# Reshaping an antibody Fv against a Pseudomonas AraC/XylS-type protein

The target, an HTH araC/xylS-type domain-containing protein from Pseudomonas putida: MSLSLQGRLSRSRERLVKRLILDRLASGIEVQALADACYLSRSHFSRAFKRSTGVAPQLWIQQQRIVRARKLLRGSDLSLSQIALECGFCDQAHFCRSFARAVGDTPLGWRAGS

The starting Fv: VH: QVQLKESGPGLVAPSQSLSITCTVSGFPLSSHIVHWVRQPPGKGLEWLGVIYKRGKGFYNSALMSRVSISKDNSKSQVFLKMKSLQTDDTAMYYCARDVDDSDTVPEAMDYWGQGTSVTVSS VL: QAVVTQESALTTSPGETVTLTCRSSTGAVAGAHQANWVQEKPDHLFTGLIGGANNRLPGVPARFSGSLIGDKAALTITGAQTEDEAIYFCALLYSQYWVFGGGTKLTVL

The predicted pose of the binder on its target:
């Protein structure tokens, strides 16, 4: 369904919250804090974010962790435990499970290209 | 300003090898990822592979290791090589830069070259 | 191998909102597919528009937006302009490989 522009985040609010998420990806950021930065209630922010991006804020955050992990796996020599920490996963085991579920390949398989 | 320009042989006989050079300017090749994509006449785009900043290439599995990508950072050049060409390898060949900003935009092909035409004909 | 499917052609008028879609043969398009949208204008002029399904690339006009809608990736042009007449390709990342759709020819009358 192609939704109307009503109920979406403004361009500036969308840019702001995406930047906040990416800047705090490793340390974590609460959805409430994102809503507060937009001067919206949590429920209103979550609906507006989903209309703007197609996904809920928490799912979008998890997707960015996987994107950053892909970049680190092929752009650095960091270990899997270091990558898990840099991306905001609680430990290496959590990272490996989340990556495999999202990507369909293990982190080491992705790094190697096989 | 960011520019990519492809240069290739134009015409290649079947079973021969192809070499195309992508010359880049306006950004340091050592800090960017570069993709290769082709477009057969009247058809859509086909991704061929990518070379990462550190020089490792990753390729479309459908091409069965016929493709290799390498680069020379000091010359600002990326090289596409393909072996065992057949007539269905006739296409426009493009190099495309990946986005520099790893913190704000995921992997994306932002700037493209103008392409070089390769015809495989006996 | 996965197939990425787009509308072959769409027609719109200046000022209208149009949505182009991108479907995966393997199921729902998800964030890990990192949907890309690329514009081709005449004489092989390719420009990236959207990465990661919903991230507008620098310099891209604000009327272009990307999202995940239902099981598909979507490119929406809000207030189409005559210069938006072009072919629009989507690309989806299947773990190791990018696969492009066939492209949508957008006509703006």
């Amino acid at each position: 369904m192609s939704l109307s522009l009503q109920g979406r985040l403004s361009r500036s609010r969308e840019r702001l919250v995406k930047r906040l998420i990416l800047d705090r990806l490793a340390s974590g950021i609460e959805v409430q804090a994102l809503a507060d930065a937009c001067y919206l209630s949590r429920s209103h922010f979550s609906r507006a974010f989903k209309r703007s991006t197609g996904v809920a804020p928490q799912l979008w955050i998890q997707q960015q962790r996987i994107v950053r992990a892909r970049k680190l796996l092929r752009g650095s020599d960091l270990s899997l435990s270091q990558i898990a920490l840099e991306c905001g996963f609680c430990d290496q085991a959590h990272f490996c499970r989340s990556f495999a579920r999202a990507v369909g390949d293990t982190p080491l398989g992705w790094r190697a290209g096989s | 300003q960011v520019q990519l320009k492809e240069s290739g042989p134009g015409l290649v006989a079947p079973s021969q090898s192809l070499s195309i050079t992508c010359t880049v300017s306006g950004f340091p090749l050592s800090s960017h990822i570069v993709h290769w994509v082709r477009q057969p006449p009247g058809k859509g785009l086909e991704w061929l592979g990518v070379i990462y900043k550190r020089g490792k290439g990753f390729y479309n599995s459908a091409l069965m290791s016929r493709v290799s990508i390498s680069k020379d950072n000091s010359k600002s050049q990326v090289f596409l090589k393909m072996k065992s060409l057949q007539t269905d390898d006739t296409a426009m060949y493009y190099c495309a830069r990946d986005v520099d900003d790893s913190d704000t935009v995921p992997e994306a092909m932002d700037y493209w070259g103008q392409g070089t035409s390769v015809t495989v004909s006996s | 191998q996965a197939v990425v499917t787009q509308e072959s052609a769409l027609t719109t008028s200046p000022g209208e909102t149009v949505t182009l879609t991108c479907r995966s043969s393997t199921g729902a398009v998800a964030g890990a597919h990192q949907a890309n949208w690329v514009q081709e204008k005449p004489d092989h002029l390719f420009t990236g528009l959207i990465g990661g399904a919903n991230n507008r690339l620098p310099g891209v006009p604000a009327r272009f937006s990307g999202s995940l809608i239902g099981d598909k990736a979507a490119l929406t042009i809000t207030g189409a302009q005559t210069e938006d007449e072009a072919i629009y390709f989507c690309a989806l990342l299947y773990s190791q490989y990018w696969v492009f759709g066939g492209g949508t020819k957008l006509t703006v009358l």

The site is largely helical and positively charged. Initially, VH meets target Arg68, Lys71 and Arg74, while VL reaches Lys18, Thr53, Trp60, Arg70 and Trp110. Binder residues are marked VH or VL and numbered sequentially along each chain; unmarked residues are the target's.

All structures and binding effects here are computed, not measured. Each mutant is compared with the baseline, the best design so far.

## 1. VH p.Val105Leu

Problem: Is this binder improved by VH p.Val105Leu?

Solution: It appears not; predicted binding is about the same. Both residues at this CDR-H3 position hydrogen-bond to Lys71 through the backbone, which needs no particular side chain. The starting design remains the baseline.

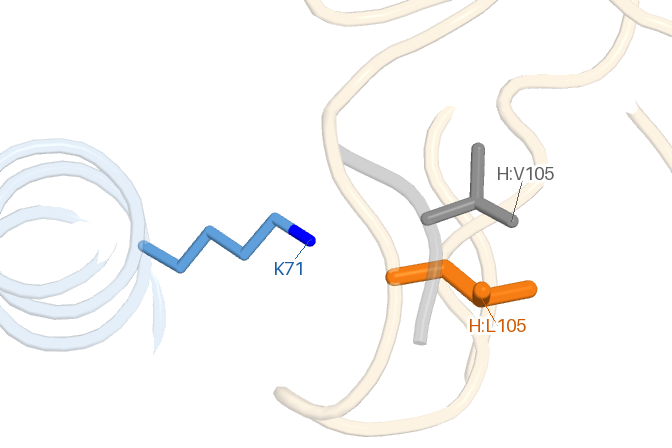
VH p.Val105Leu beside Lys71, with the old side chain gray, the new one orange and target residues blue. The close-ups each come from a single predicted structure, whose polar contacts are dashed; the description keeps to bonds found in a majority of the models.

## 2. VH p.Val34Leu + p.Ser102Glu + p.Val105Leu + p.Pro106Ser

Problem: Do these four replacements weaken the hold on the target?

Solution: No, the predicted hold becomes firmer. VH Leu105 now nestles against Lys18, Leu22, Trp60 and Gln64, and VH Ser106 takes over the backbone bond to Lys71. VH Leu34 and VH Glu102 make no lasting contact, and VH Asp103 loses its salt bridge to Arg68. Leucine alone was neutral, so removing the rigid proline may let it settle, though this is not isolated. All four enter the baseline.

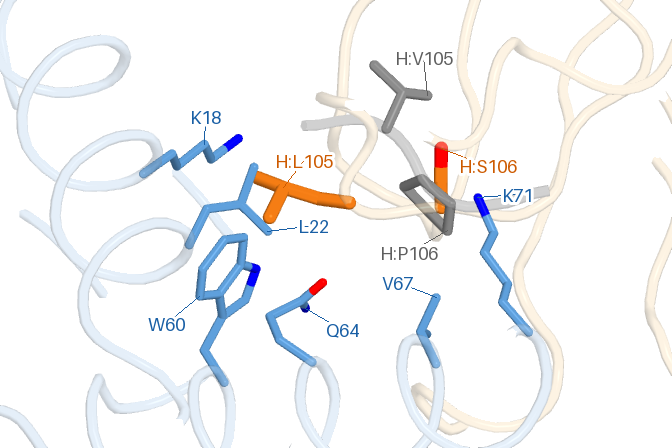
VH p.Val105Leu + p.Pro106Ser with Lys18, Leu22, Trp60, Gln64, Val67 and Lys71.

## 3. VH p.Phe58Tyr + VL p.Gln34Thr

Problem: What is this pair's effect on binding?

Solution: Strongly negative, by prediction. VH Tyr58 keeps phenylalanine's packing against Arg74 and Gly113 and adds a hydrogen bond to the Arg111 backbone. VL position 34 merely grazes the target either way. Contacts with Gly75, Lys71 and Arg11 slip elsewhere, but hardly explain so large a drop. The baseline stays.

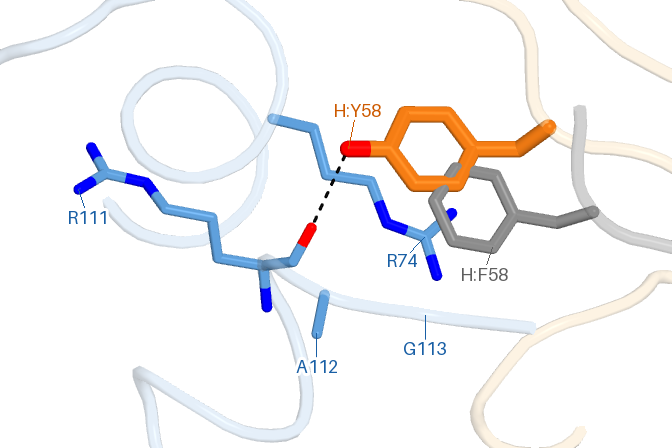
VH p.Phe58Tyr with Arg74, Arg111, Ala112 and Gly113.

## 4. VL p.Asn54Lys + p.Asn55Gln + p.Arg56Lys + p.Gln96Arg

Problem: Is the binder improved by these VL replacements?

Solution: It appears not; predicted binding worsens greatly, and the mutant cannot be placed reliably. In the baseline, both asparagines bond to Lys18, and VL Gln96 to Arg74 and Asp105. Adding positive charge near Lys18 and Arg74 plausibly causes repulsion, but no single replacement can be blamed. None is kept.

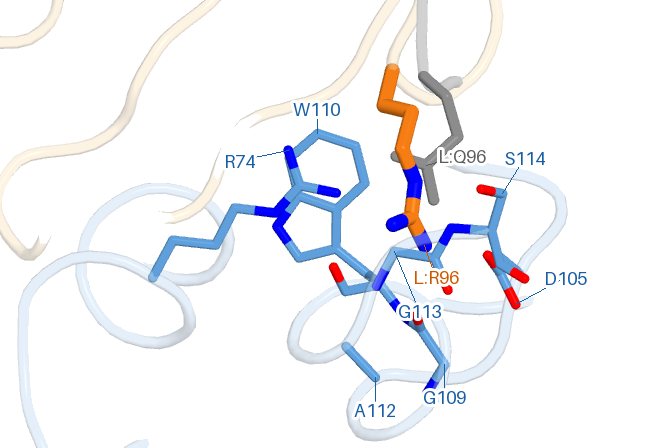
VL p.Gln96Arg near Arg74, Asp105 and Trp110, with the mutant laid onto the baseline's pose.

## 5. VL p.Gly31Asp

Problem: Does this CDR-L1 replacement loosen the binder's grip?

Solution: Yes, the modelled grip is greatly reduced. Glycine only brushes Gln63. Aspartate forms a salt bridge with Lys18 and bonds to Thr53 and Trp60, but sits near the like-charged Glu14. The binder shifts, losing VH Phe58's packing on Arg74 and VH Ser106's bond to Lys71. The local gains seem to cost the wider fit, and glycine stays.

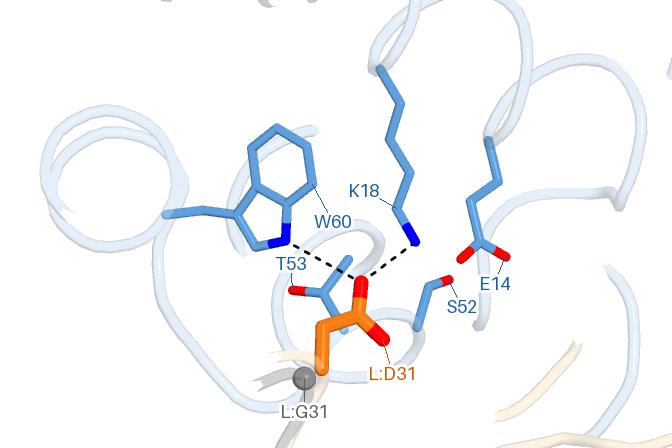
VL p.Gly31Asp near Glu14, Lys18, Thr53 and Trp60, with the baseline laid onto the new pose.

## 6. VL p.Asn54Val

Problem: How does this CDR-L2 replacement affect predicted binding?

Solution: Negatively. Valine keeps the backbone bond to Lys18 and rests against Thr53 and Trp60, but loses asparagine's hydrogen bonds to those two. A branched, nonpolar side chain probably suits this polar spot poorly. The baseline stands.

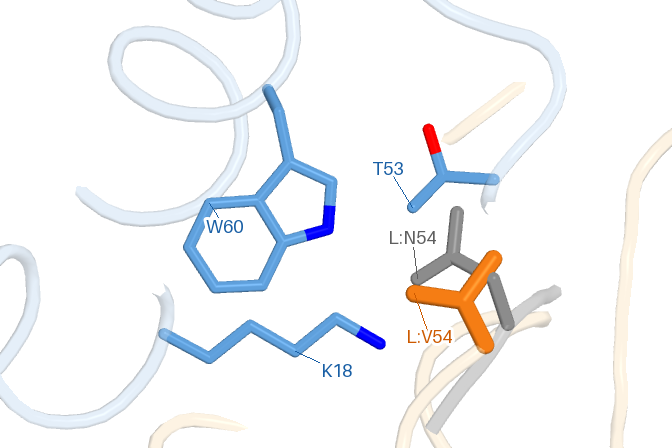
VL p.Asn54Val with Lys18, Thr53 and Trp60.

## 7. VL p.Gln96Asn

Problem: Is the binder improved by this CDR-L3 replacement?

Solution: It appears not; the prediction hardly moves. The shorter amide still bonds to Arg74 and trades a hydrogen bond with Asp105 for one with Trp110, apparently an even exchange. Glutamine stays.

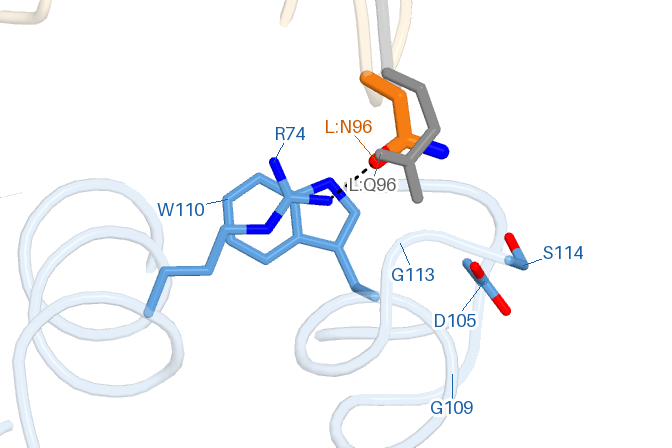
VL p.Gln96Asn near Arg74, Asp105 and Trp110.

## 8. VL p.Ser95Trp

Problem: May I ask whether this replacement reduces the hold?

Solution: Yes, the predicted hold falls sharply. Serine lies against Val103; tryptophan adds packing on Ala102 and a backbone bond to Arg70. However, the binder moves and VL Gln96 loses its bond to Asp105, suggesting that the broad double ring fits awkwardly. It is not kept.

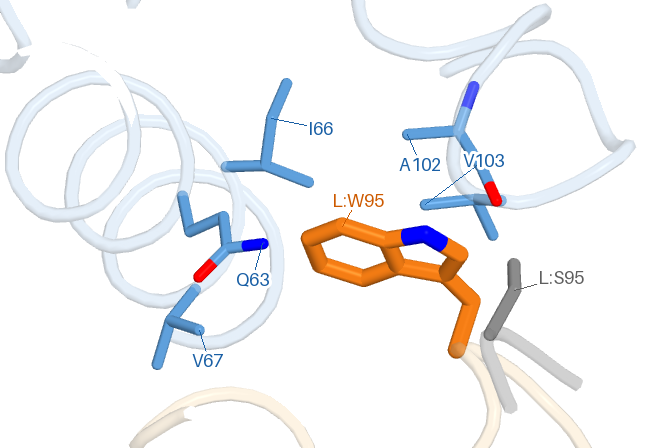
VL p.Ser95Trp near Val67, Ala102 and Val103, with the baseline laid onto the new pose.

## 9. VL p.Gly31Asp + p.Asn54Ser

Problem: What do these replacements do to binding?

Solution: The predicted effect is strongly negative. VL Asp31 again claims Lys18, Thr53 and Trp60, formerly the partners of VL Asn54, while VL Ser54 only skims Arg11. The pose shifts much as in mutant 5, so aspartate is the likely cause. The baseline is unchanged.

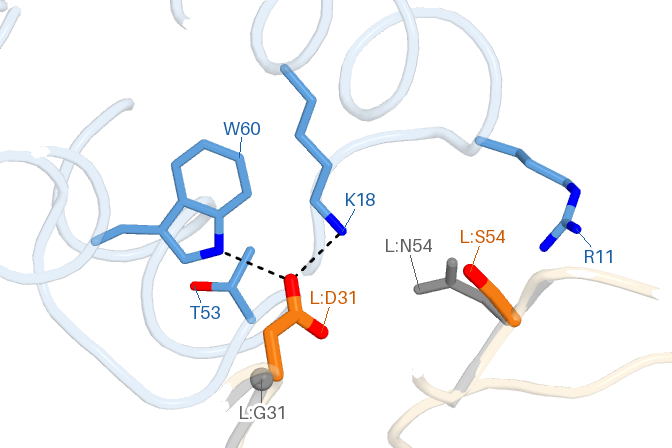
VL p.Gly31Asp + p.Asn54Ser with Arg11, Lys18, Thr53 and Trp60, the baseline laid onto the new pose.

## 10. VH p.Lys56Arg + p.Asp101Gly + p.Leu105Ile + VL p.Asn55Ser

Problem: Does this set improve the binder?

Solution: It appears not; computed binding worsens. VH Arg56 bonds to the Leu73 and Arg74 backbone but approaches the positive Arg111. VH Gly101 gives up contact with Lys71, VH Ile105 retains only Leu22 of leucine's partners, and VL Ser55 loses the bond to Lys18. Any of these losses could contribute, and the set is dropped.

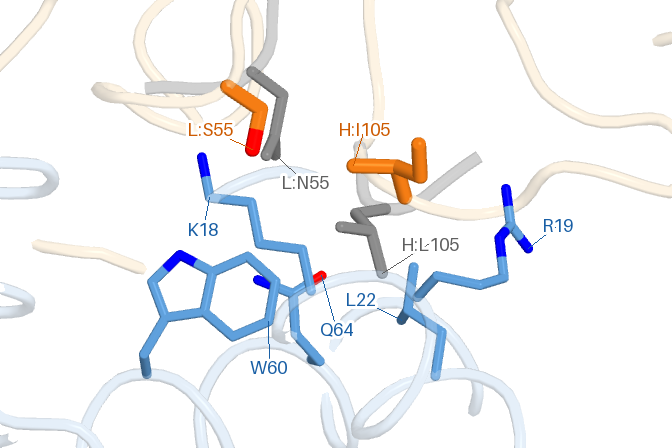
VH p.Leu105Ile + VL p.Asn55Ser with Lys18, Arg19, Leu22, Trp60 and Gln64.

## 11. VL p.Gly31Ala + p.Asn55Gly

Problem: Does this pair weaken the hold?

Solution: Yes, the predicted hold is reduced. VL Ala31 gains packing on Gln63, but VL Gly55 loses the bond to Lys18, and neighboring VL Asn54 lets go of Lys18 and Trp60. VL Asn55 may help organize this loop, although its replacement is not tested alone. Neither is carried forward.

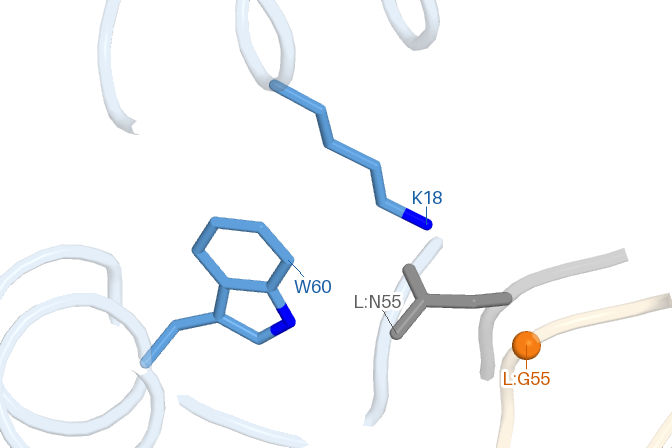
VL p.Asn55Gly with Lys18 and Trp60.

## 12. VH p.Lys56Arg + p.Asp100Glu

Problem: What is this pair's predicted effect?

Solution: Neutral. VH Arg56 turns a glancing contact into a hydrogen bond with the Arg111 backbone, while neither acid at VH position 100 engages the target steadily. Both replacements preserve charge and seem peripheral. The baseline stays.

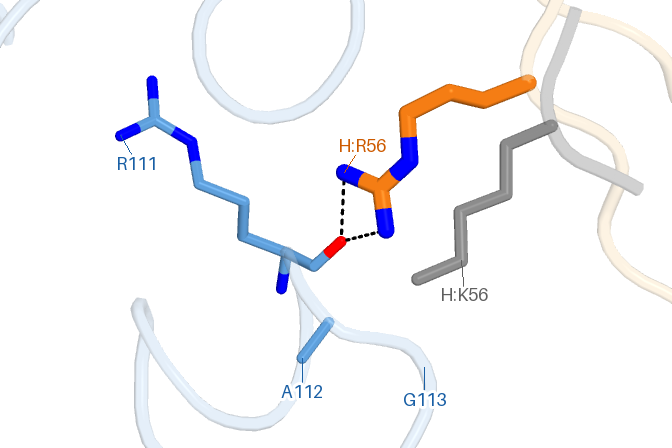
VH p.Lys56Arg with Arg111, Ala112 and Gly113.

## 13. VH p.Arg54Met + VL p.Ser95Tyr

Problem: Is the binder improved by these two replacements?

Solution: It appears so, by prediction. VH Met54 gives up a salt bridge with Asp77 and lies along Gly75, Ser76 and Asp77. VL Tyr95 extends serine's Val103 contact to Asp105 and Trp110, bonds to Arg70 through its backbone, and takes over the Asp105 hydrogen bond from VL Gln96. Its narrower, hydroxyl-tipped ring may fit where tryptophan does not, but the credit cannot be divided. Both join the baseline.

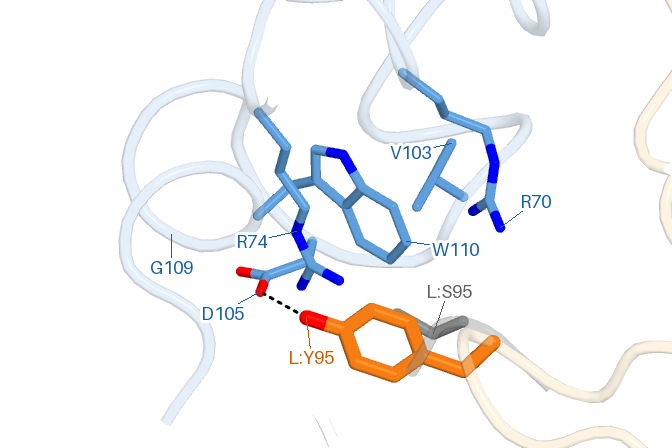
VL p.Ser95Tyr near Arg70, Val103, Asp105 and Trp110.

## 14. VL p.Asn54Ser

Problem: Does this replacement, on its own, loosen the hold?

Solution: No, the predicted hold becomes firmer. Serine loses the bonds to Trp60 and the Thr53 backbone, but keeps the Thr53 packing and the backbone bond to Lys18, adding another hydrogen bond to that lysine. Elsewhere, VL Ser67 bonds to the Gly54 backbone and VH Leu105 reaches Val67. Unlike valine, serine is small and polar, which may explain its fit, and unlike in mutant 9, it has no VL Asp31 competing for Lys18. It is kept.

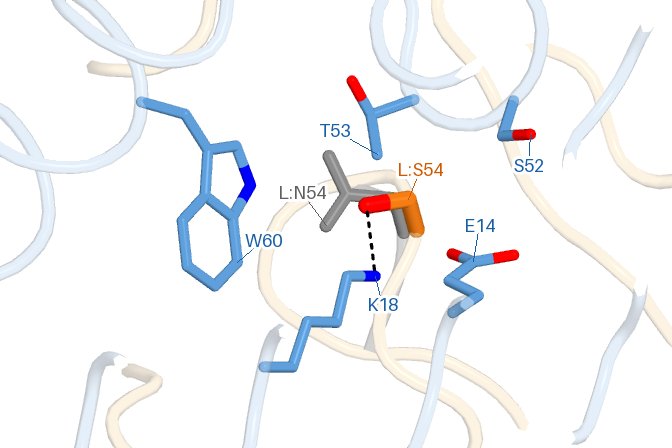
VL p.Asn54Ser near Glu14, Lys18, Thr53 and Trp60.

## What the target wants

Mutant 14 is the best design overall, predicted to bind far better than the start: VH: QVQLKESGPGLVAPSQSLSITCTVSGFPLSSHILHWVRQPPGKGLEWLGVIYKMGKGFYNSALMSRVSISKDNSKSQVFLKMKSLQTDDTAMYYCARDVDDEDTLSEAMDYWGQGTSVTVSS VL: QAVVTQESALTTSPGETVTLTCRSSTGAVAGAHQANWVQEKPDHLFTGLIGGASNRLPGVPARFSGSLIGDKAALTITGAQTEDEAIYFCALLYYQYWVFGGGTKLTVL

It carries VH p.Val34Leu + p.Arg54Met + p.Ser102Glu + p.Val105Leu + p.Pro106Ser and VL p.Asn54Ser + p.Ser95Tyr.

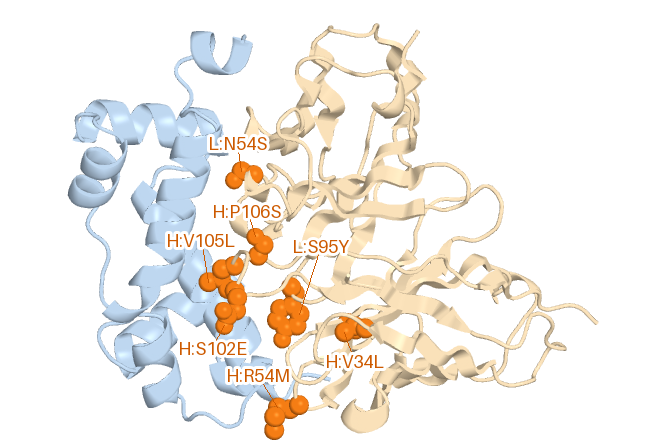
The final complex, target pale blue and binder pale orange, with side chains that differ from the start as orange spheres.

The predictions favor small polar side chains around Lys18, supplied by VL Ser54 and VL Asn55. In the final model, acidic CDR-H3 residues meet the basic helix: VH Asp98 and VH Asp101 pair with Lys71, and VH Glu107 with Arg70. Beside them, VH Leu105, with VH Ser106 next to it, covers Leu22 and Val67.

Arg74 takes aromatic packing from VH Tyr52 and VH Phe58, plus an amide at VL position 96. VL Tyr95 spans Val103, Asp105 and Trp110, in a combination that also places VH Met54 against Gly75 and Ser76.

The predictions disfavor aspartate at VL 31, valine at VL 54 and tryptophan at VL 95. Less certainly, they argue against shrinking VL Asn55, adding positive charge near Lys18 and Arg74, or pairing VH Tyr58 with VL Thr34. Extra contacts are poor compensation here when they displace the rest of the interface.